# Minibinder variants against a DUF4388 domain-containing protein from *Malonomonas rubra*

Target sequence: MTLAQAFSEHLVAGQQGQLVVKFVGDVHLCKILVEDGRAVHISHGRVSPEEILGTLASKTVEWVNFIAGYPVRKKLDFPLHENLIATVSGAAAPAAPAAPAAPTPAAEEAAPQPAAPAAEGPQVAADKVAAAVDGFVDRVGPLGTILAENAAGALGYVSGNPMPMSHYTNFIDALSQEVPEDERGDFIEQFKL

Starting minibinder: PPGRPATEEDWEYFENLVDDYLNPMSSPRFRREKLRLMRDHAREFNPEDRERMRAEAERRKAQ

Here is the predicted structure of the unmutated complex.
Amino acid sequence: MTLAQAFSEHLVAGQQGQLVVKFVGDVHLCKILVEDGRAVHISHGRVSPEEILGTLASKTVEWVNFIAGYPVRKKLDFPLHENLIATVSGAAAPAAPAAPAAPTPAAEEAAPQPAAPAAEGPQVAADKVAAAVDGFVDRVGPLGTILAENAAGALGYVSGNPMPMSHYTNFIDALSQEVPEDERGDFIEQFKL
Amino acid sequence: PPGRPATEEDWEYFENLVDDYLNPMSSPRFRREKLRLMRDHAREFNPEDRERMRAEAERRKAQ
Repeated sequence: MTLAQAFSEHLVAGQQGQLVVKFVGDVHLCKILVEDGRAVHISHGRVSPEEILGTLASKTVEWVNFIAGYPVRKKLDFPLHENLIATVSGAAAPAAPAAPAAPTPAAEEAAPQPAAPAAEGPQVAADKVAAAVDGFVDRVGPLGTILAENAAGALGYVSGNPMPMSHYTNFIDALSQEVPEDERGDFIEQFKL
Repeated sequence: PPGRPATEEDWEYFENLVDDYLNPMSSPRFRREKLRLMRDHAREFNPEDRERMRAEAERRKAQ
């Protein structure tokens, strides 16, 4: 899918949401807020909107995703929509039809595994696991809860249950990888059993 | 010191990282990188602004 195709599909009256573009080689997503079919905000890491517009034509799209209903909380003070349309229209050479790119399956975490009956081995109490998450959040800041949920999800852990000791050890190790190196030893010492 | 106040540009970058993390097309490796960047970014700010960022991330996750 090209940028021109994505714009023609989603910059249509009545559309509201976030148009997300991953470019090949980029470390951040390019995100365009759409309000009533108009592009009102663009972001790409820390890059200014003017620089984003200046480089769009040279970039190769890896994938596109539209999140319908995403709230529009910010708007730029310049005519972003018209500049985006001009950029893709002026740069668009019709690509010869390539073999259809396989639709990108939604990247998913591992399929939900049924919770294994986890009766084997010593168990770590749910309140100890919660305390470890709280200590982790204190060290990494406001997204520690999400980081901890990601690590726990990889182990199939459901909050509020005991965690097997082997999973707890792996959980603390996984969290420690996200703790700054200069604090990692203190984190491990405090929470590793 | 307890850290500095977050500016509007700091907030915009944080919101960018959250959106990158939450996008369903993001790979696990990409998400880990975003979490790392969020952690490094949030450490610069006072506890009140860090909590406000946490609340915003939870709000966006619930959407």

All structures and effects on binding described here come from computation, not experiment.

## Binder helix 1 and the adjoining loop

The first variant carries Y21→R, replacing a binder tyrosine that rests against target I146. Scored against the starting design, its predicted binding is far worse. No reliable bound arrangement emerges, so the arginine's contacts are unknown. A charged group is probably a poor substitute for an aromatic ring beside this hydrophobic residue.

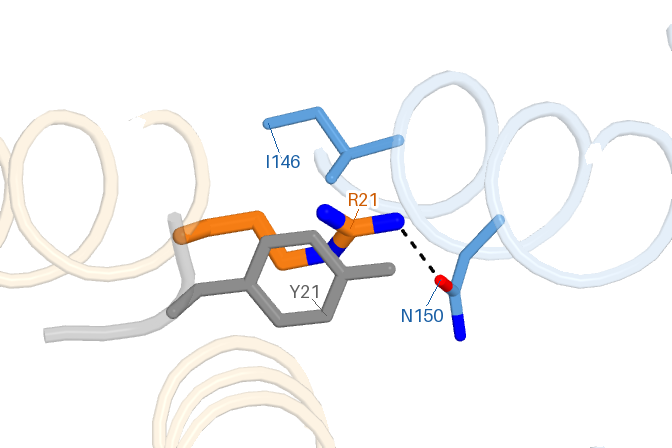
Y21→R near target I146 and N150, with the old side chain in gray, the new one in orange and target residues in blue. Each close-up shows one of several predicted models, with close polar atoms joined by dashes; a bond that most other predictions lack is treated as absent in the text.

L17→K replaces a helix 1 leucine that only grazes target H28. According to the prediction, it compromises binding. The complex again cannot be modelled with confidence. So light a contact does not explain the loss, although leucine may help support the binder's own fold.

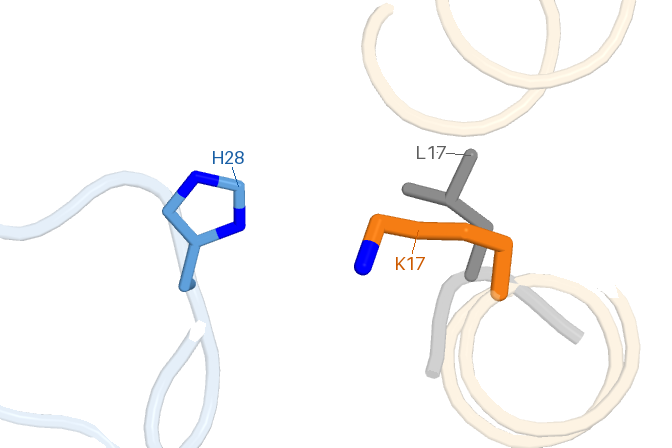
L17→K beside target H28.

D20→A removes an aspartate that lies against target L29, hydrogen-bonds to its backbone and forms a salt bridge with target K31. The variant is classed as strongly affinity-reducing in the model, and its position on the target is uncertain. Alanine can supply neither polar interaction, which suggests that the carboxylate anchors helix 1. The starting design remains the working design.

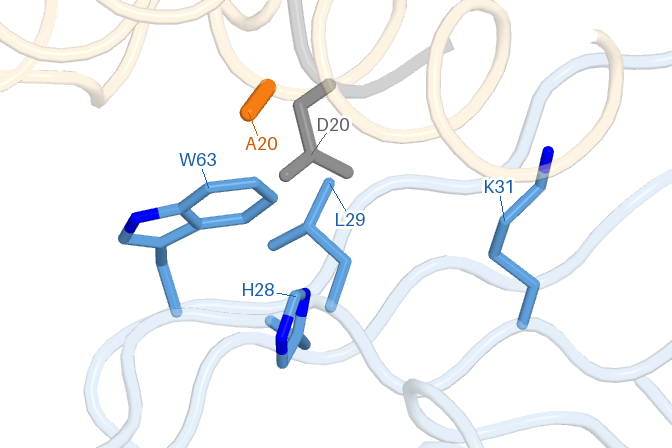
D20→A with target H28, L29, K31 and W63.

S26→T alters a binder loop residue at the fringe of target L29 and W63. Its computed binding is about equivalent to that of the working design, and it is not kept. Threonine makes the same faint contacts, so its extra methyl group seems to find little use. Elsewhere, binder R39 loses a hydrogen bond to the target E178 backbone, and binder R43 leaves target P180.

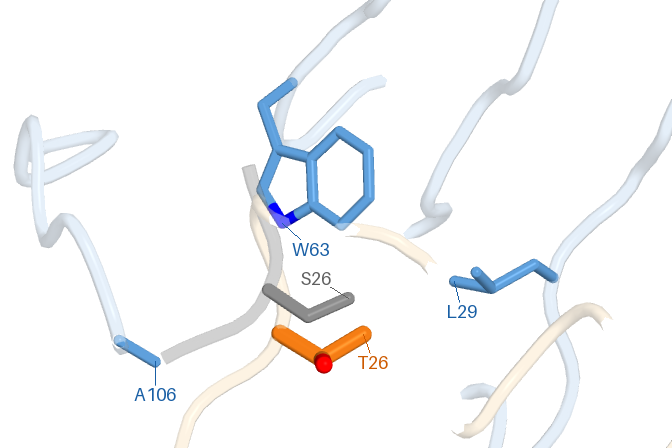
S26→T near target L29 and W63.

## Binder helices 2 and 3 around target P142

A42→S adds a hydroxyl to a helix 2 alanine that sits against target P142. The replacement appears to boost predicted binding greatly, and this variant becomes the working design. Serine itself only brushes P142, but other contacts rearrange. Binder M38 now meets P142 and binder L35 reaches target V140. Binder Y21 leaves target I146, and binder R39 gives up target E178 and P180. Binder R32 also approaches the like-charged target R184. A small polar residue may let helix 2 settle more favorably, though the serine's own contacts do not account for the gain.

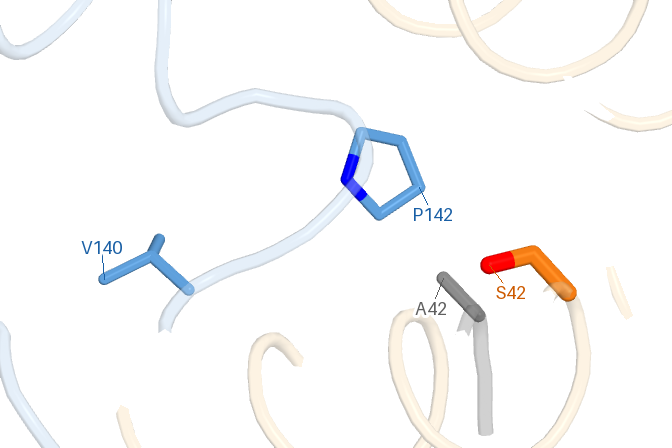
A42→S beside target V140 and P142.

S42→V exchanges that serine, with its marginal contact to target P142, for a branched hydrophobic residue. The predicted classification is affinity-reducing, so serine stays. Valine does pack against P142, and binder E58 gains a hydrogen bond to target T145. However, binder R43 loses its bond to the target D138 backbone, and binder K61 separates from target L143. Since both alanine and valine press on the proline and both fare worse than serine, nonpolar contact here seems to matter less than how the surrounding residues are seated.

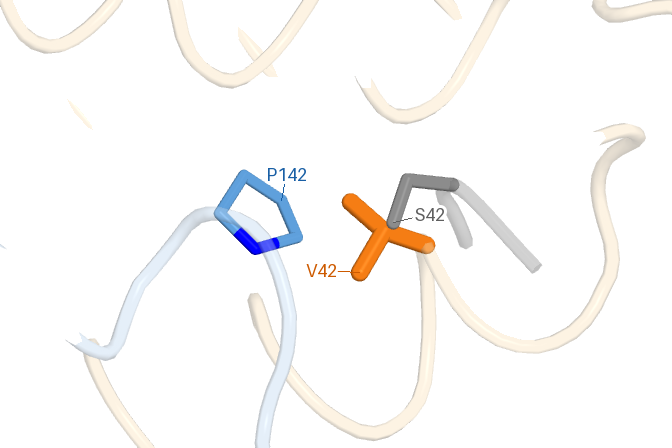
S42→V beside target P142.

E58→K reverses the charge of a helix 3 residue that skims target P142, L143, T145 and I146. Scored against the working design, its modelled binding is about the same, and it is not carried forward. Lysine lies along target T145 and E149 and forms a salt bridge with the latter. Meanwhile, binder L35 loses target V140, and binder R39 loses its hydrogen bond to the target R139 backbone. These changes may offset each other, and an exposed salt bridge often adds little because water already solvates both charges well.

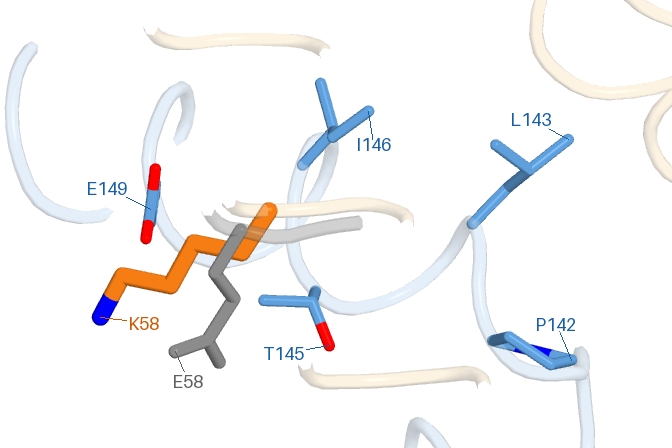
E58→K with target P142, L143, T145, I146 and E149.

L35→Y enlarges a helix 2 leucine nestled against target V140, L143 and L147. By the calculation, it appears to weaken binding, and leucine is retained. The binder shifts on the target, with tyrosine reaching L143 and L147 but not V140. Binder M38 loses target P142, and the bond from binder R39 to the target R139 backbone disappears. The rigid ring is probably too bulky for the space that leucine fills.

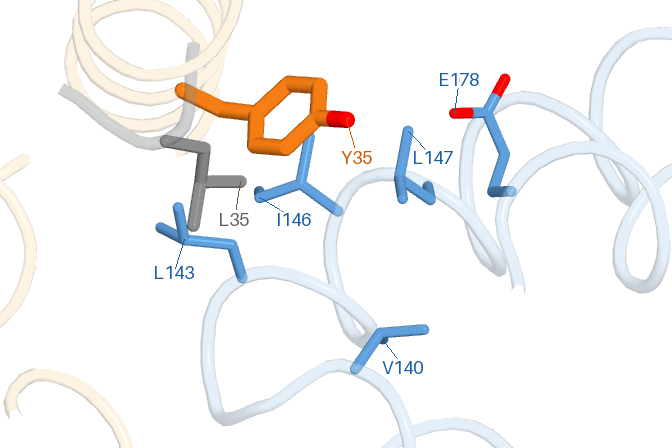
L35→Y among target V140, L143, I146, L147 and E178.

## Binder helices 1 and 2 across both target surfaces

Y13→M replaces a helix 1 tyrosine that lies against target H28, G45 and R46. The model classes this variant as strongly affinity-reducing and yields no dependable placement for it. A flat ring is well suited to covering a glycine and lying alongside histidine and arginine, and flexible methionine probably cannot reproduce that fit.

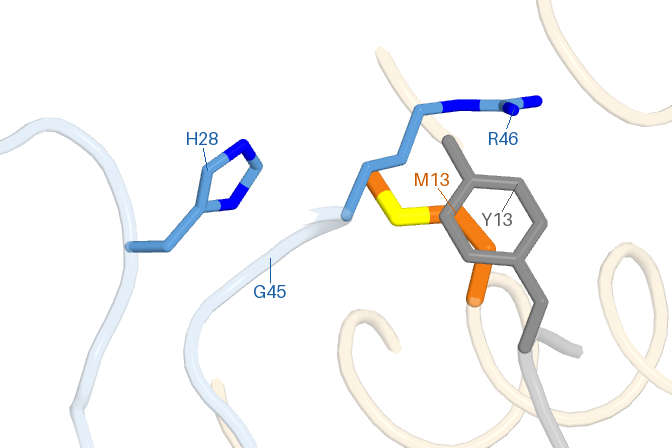
Y13→M with target H28, G45 and R46.

R39→Y replaces a helix 2 arginine that runs along target R139, V140 and G141, hydrogen-bonds to the R139 backbone and forms a salt bridge with target E183. Its predicted binding is far worse than that of the working design. The binder moves, placing tyrosine against target L143 and L147, while binder F14 loses target P142 and binder Y21 loses L143. The new hydrophobic contacts apparently cannot replace the polar interactions that position helix 2.

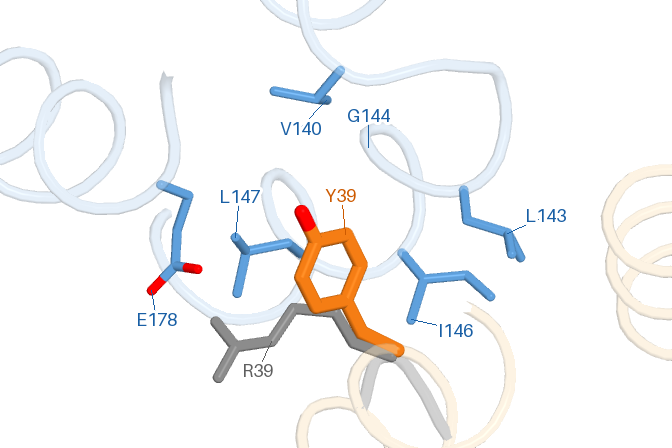
R39→Y near target V140, L143, I146, L147 and E178, with the old binder superimposed on the new pose.

Y21→E puts an acid in place of the binder tyrosine, which in the working design rests on target L143. The prediction indicates that it severely compromises binding. In a displaced complex, glutamate lies against target L147, binder V18 and L22 move onto target I146, and binder Y13 loses target G45 and R46. Both charge signs fare badly at position 21, consistent with a need for an uncharged, largely hydrophobic side chain.

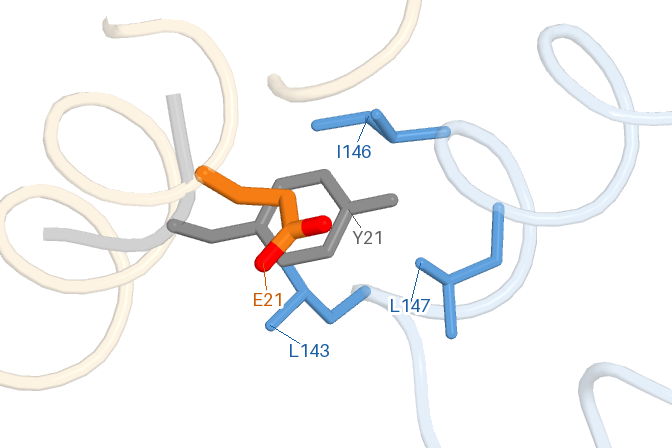
Y21→E near target L143, I146 and L147, with the old binder superimposed on the new pose.

Y13→F removes only the hydroxyl from the binder ring that covers target H28, G45 and R46. Its computed classification is affinity-reducing. Phenylalanine keeps H28 and R46 but loses G45, and a new hydrogen bond from binder R60 to target Y70 does not make up the difference. The penalty is smaller than with methionine, suggesting that the ring provides much of the fit and the hydroxyl completes it.

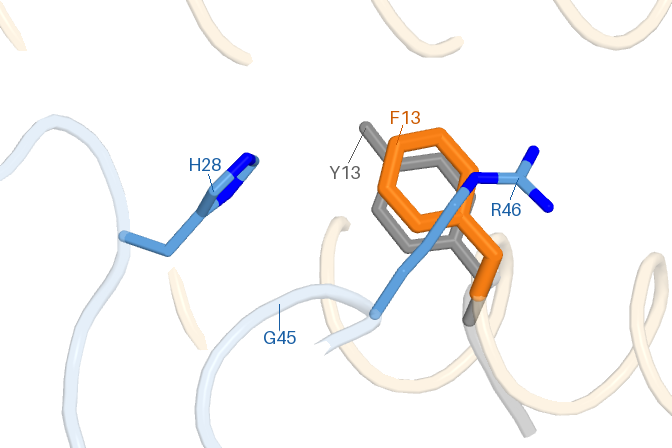
Y13→F with target H28, G45 and R46.

R39→H shortens the binder side chain that spans target R139 to G141 and pairs with target E183. Compared with the working design, its predicted binding is worse. The binder again changes position, leaving histidine against target L147, and binder L35 and M38 lose target V140 and P142, respectively. Histidine can donate hydrogen bonds, but it is mostly uncharged at neutral pH and probably lacks the reach needed here. The working design still carries only A42→S.

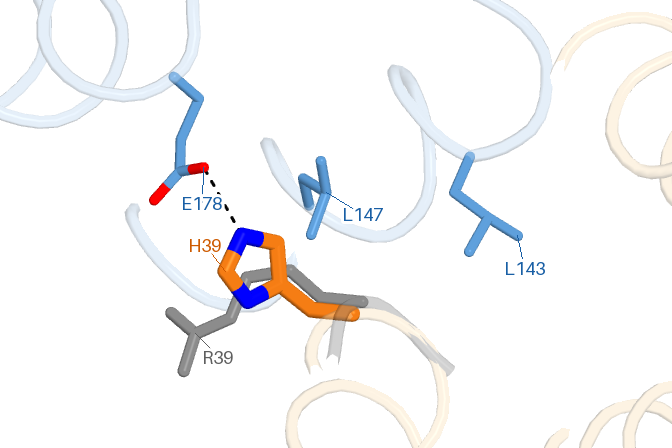
R39→H near target L143, L147 and E178, with the old binder superimposed on the new pose.

## The binder's outer ends and helix 2

K61→Y replaces a lysine near the end of helix 3 that lies across target L143 and I146. According to the model, it greatly strengthens binding, and it joins S42 in the working design. Tyrosine keeps both contacts, extends to target L147 and hydrogen-bonds to target N150. The likely advantage is that its ring covers the hydrophobic face of this target helix while its hydroxyl meets a polar residue at the edge. Farther away, binder N16 trades hydrogen bonds with target S43 and G45 for bonds with target K31.

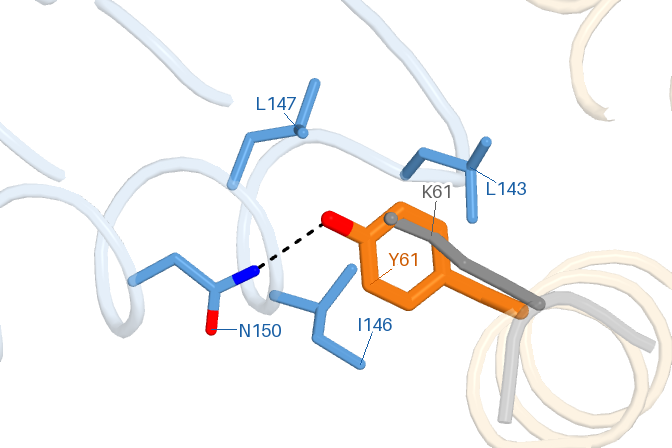
K61→Y with target L143, I146, L147 and N150.

E8→V removes a glutamate early in helix 1 that forms a salt bridge with target K74. The variant is classed as affinity-neutral in the prediction and is not adopted. Valine makes no persistent contact with the target, while binder H41 gains a hydrogen bond to target R46. The lost bridge may be dispensable because it is peripheral and binder E12 can also pair with K74.

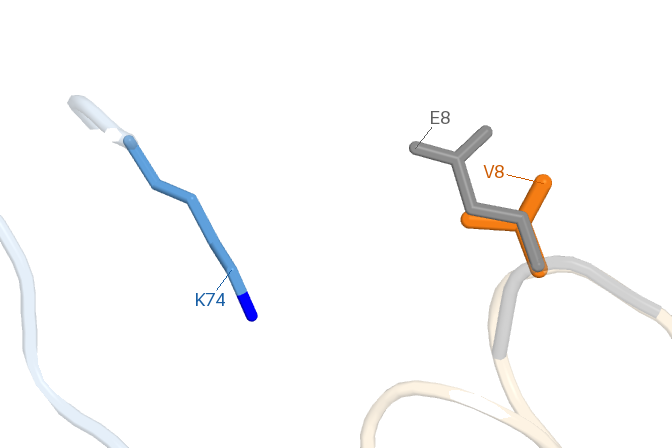
E8→V near target K74.

R39→I places a branched hydrocarbon where the binder arginine contacts target R139, V140, G141 and E183. Scored against the working design, its modelled binding is far worse, and arginine is kept. The binder shifts so that isoleucine meets target L143 and L147, while binder F14 loses target P142 and binder N16 loses its hydrogen bonds to target K31. Tyrosine, histidine and isoleucine all end up by L147 in a displaced complex, which suggests that arginine holds helix 2 in register.

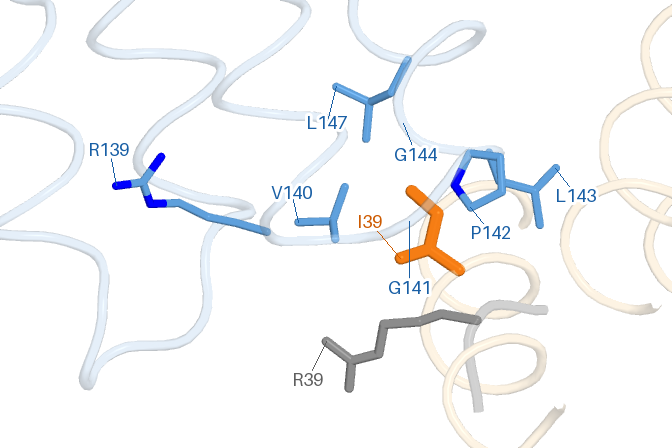
R39→I with target R139, V140, G141, P142, L143 and L147.

## What the target wants from a binder

The best design overall combines A42→S and K61→Y. It is predicted to bind far better than the starting design, and its interface is modelled with confidence.

Final minibinder: PPGRPATEEDWEYFENLVDDYLNPMSSPRFRREKLRLMRDHSREFNPEDRERMRAEAERRYAQ

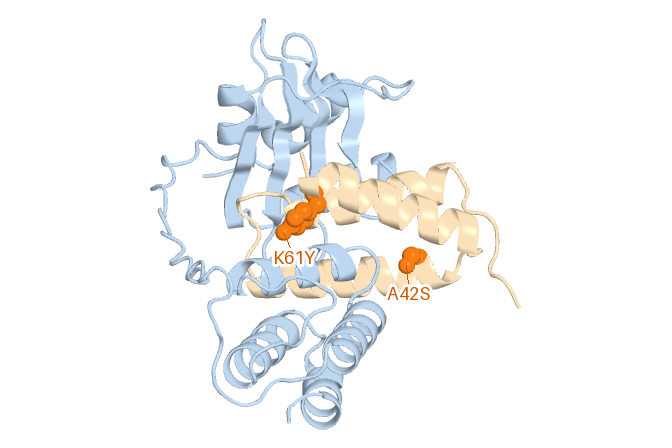
The final complex, with the target in pale blue, the binder in pale orange and side chains that differ from the start as orange spheres.

The predictions favor a binder that engages two target surfaces. Around target H28, L29, K31, G45 and R46, they favor tyrosine at binder position 13 and aspartate at 20, which pairs with K31 and bonds to the L29 backbone. Leucine is preferred to lysine at binder position 17, despite making little direct contact.

On the hydrophobic surface formed by target V140, P142, L143, I146 and L147, they favor tyrosine at binder position 21, leucine at 35 and tyrosine at 61, whose hydroxyl reaches target N150. Beside this patch, binder position 39 calls for the length and charge of arginine to engage the target R139 backbone and E183. Position 42 does best with small, polar serine. Binder positions 8, 26 and 58 tolerate the replacements tried, without predicted benefit.

The changes to avoid, according to the models, are a charge at binder position 21, a bulky ring at 35, a nonpolar side chain at 42, and loss of Y13, D20 or R39. New hydrophobic contacts or salt bridges bring no predicted gain when they come at the expense of the interactions that seat helix 2.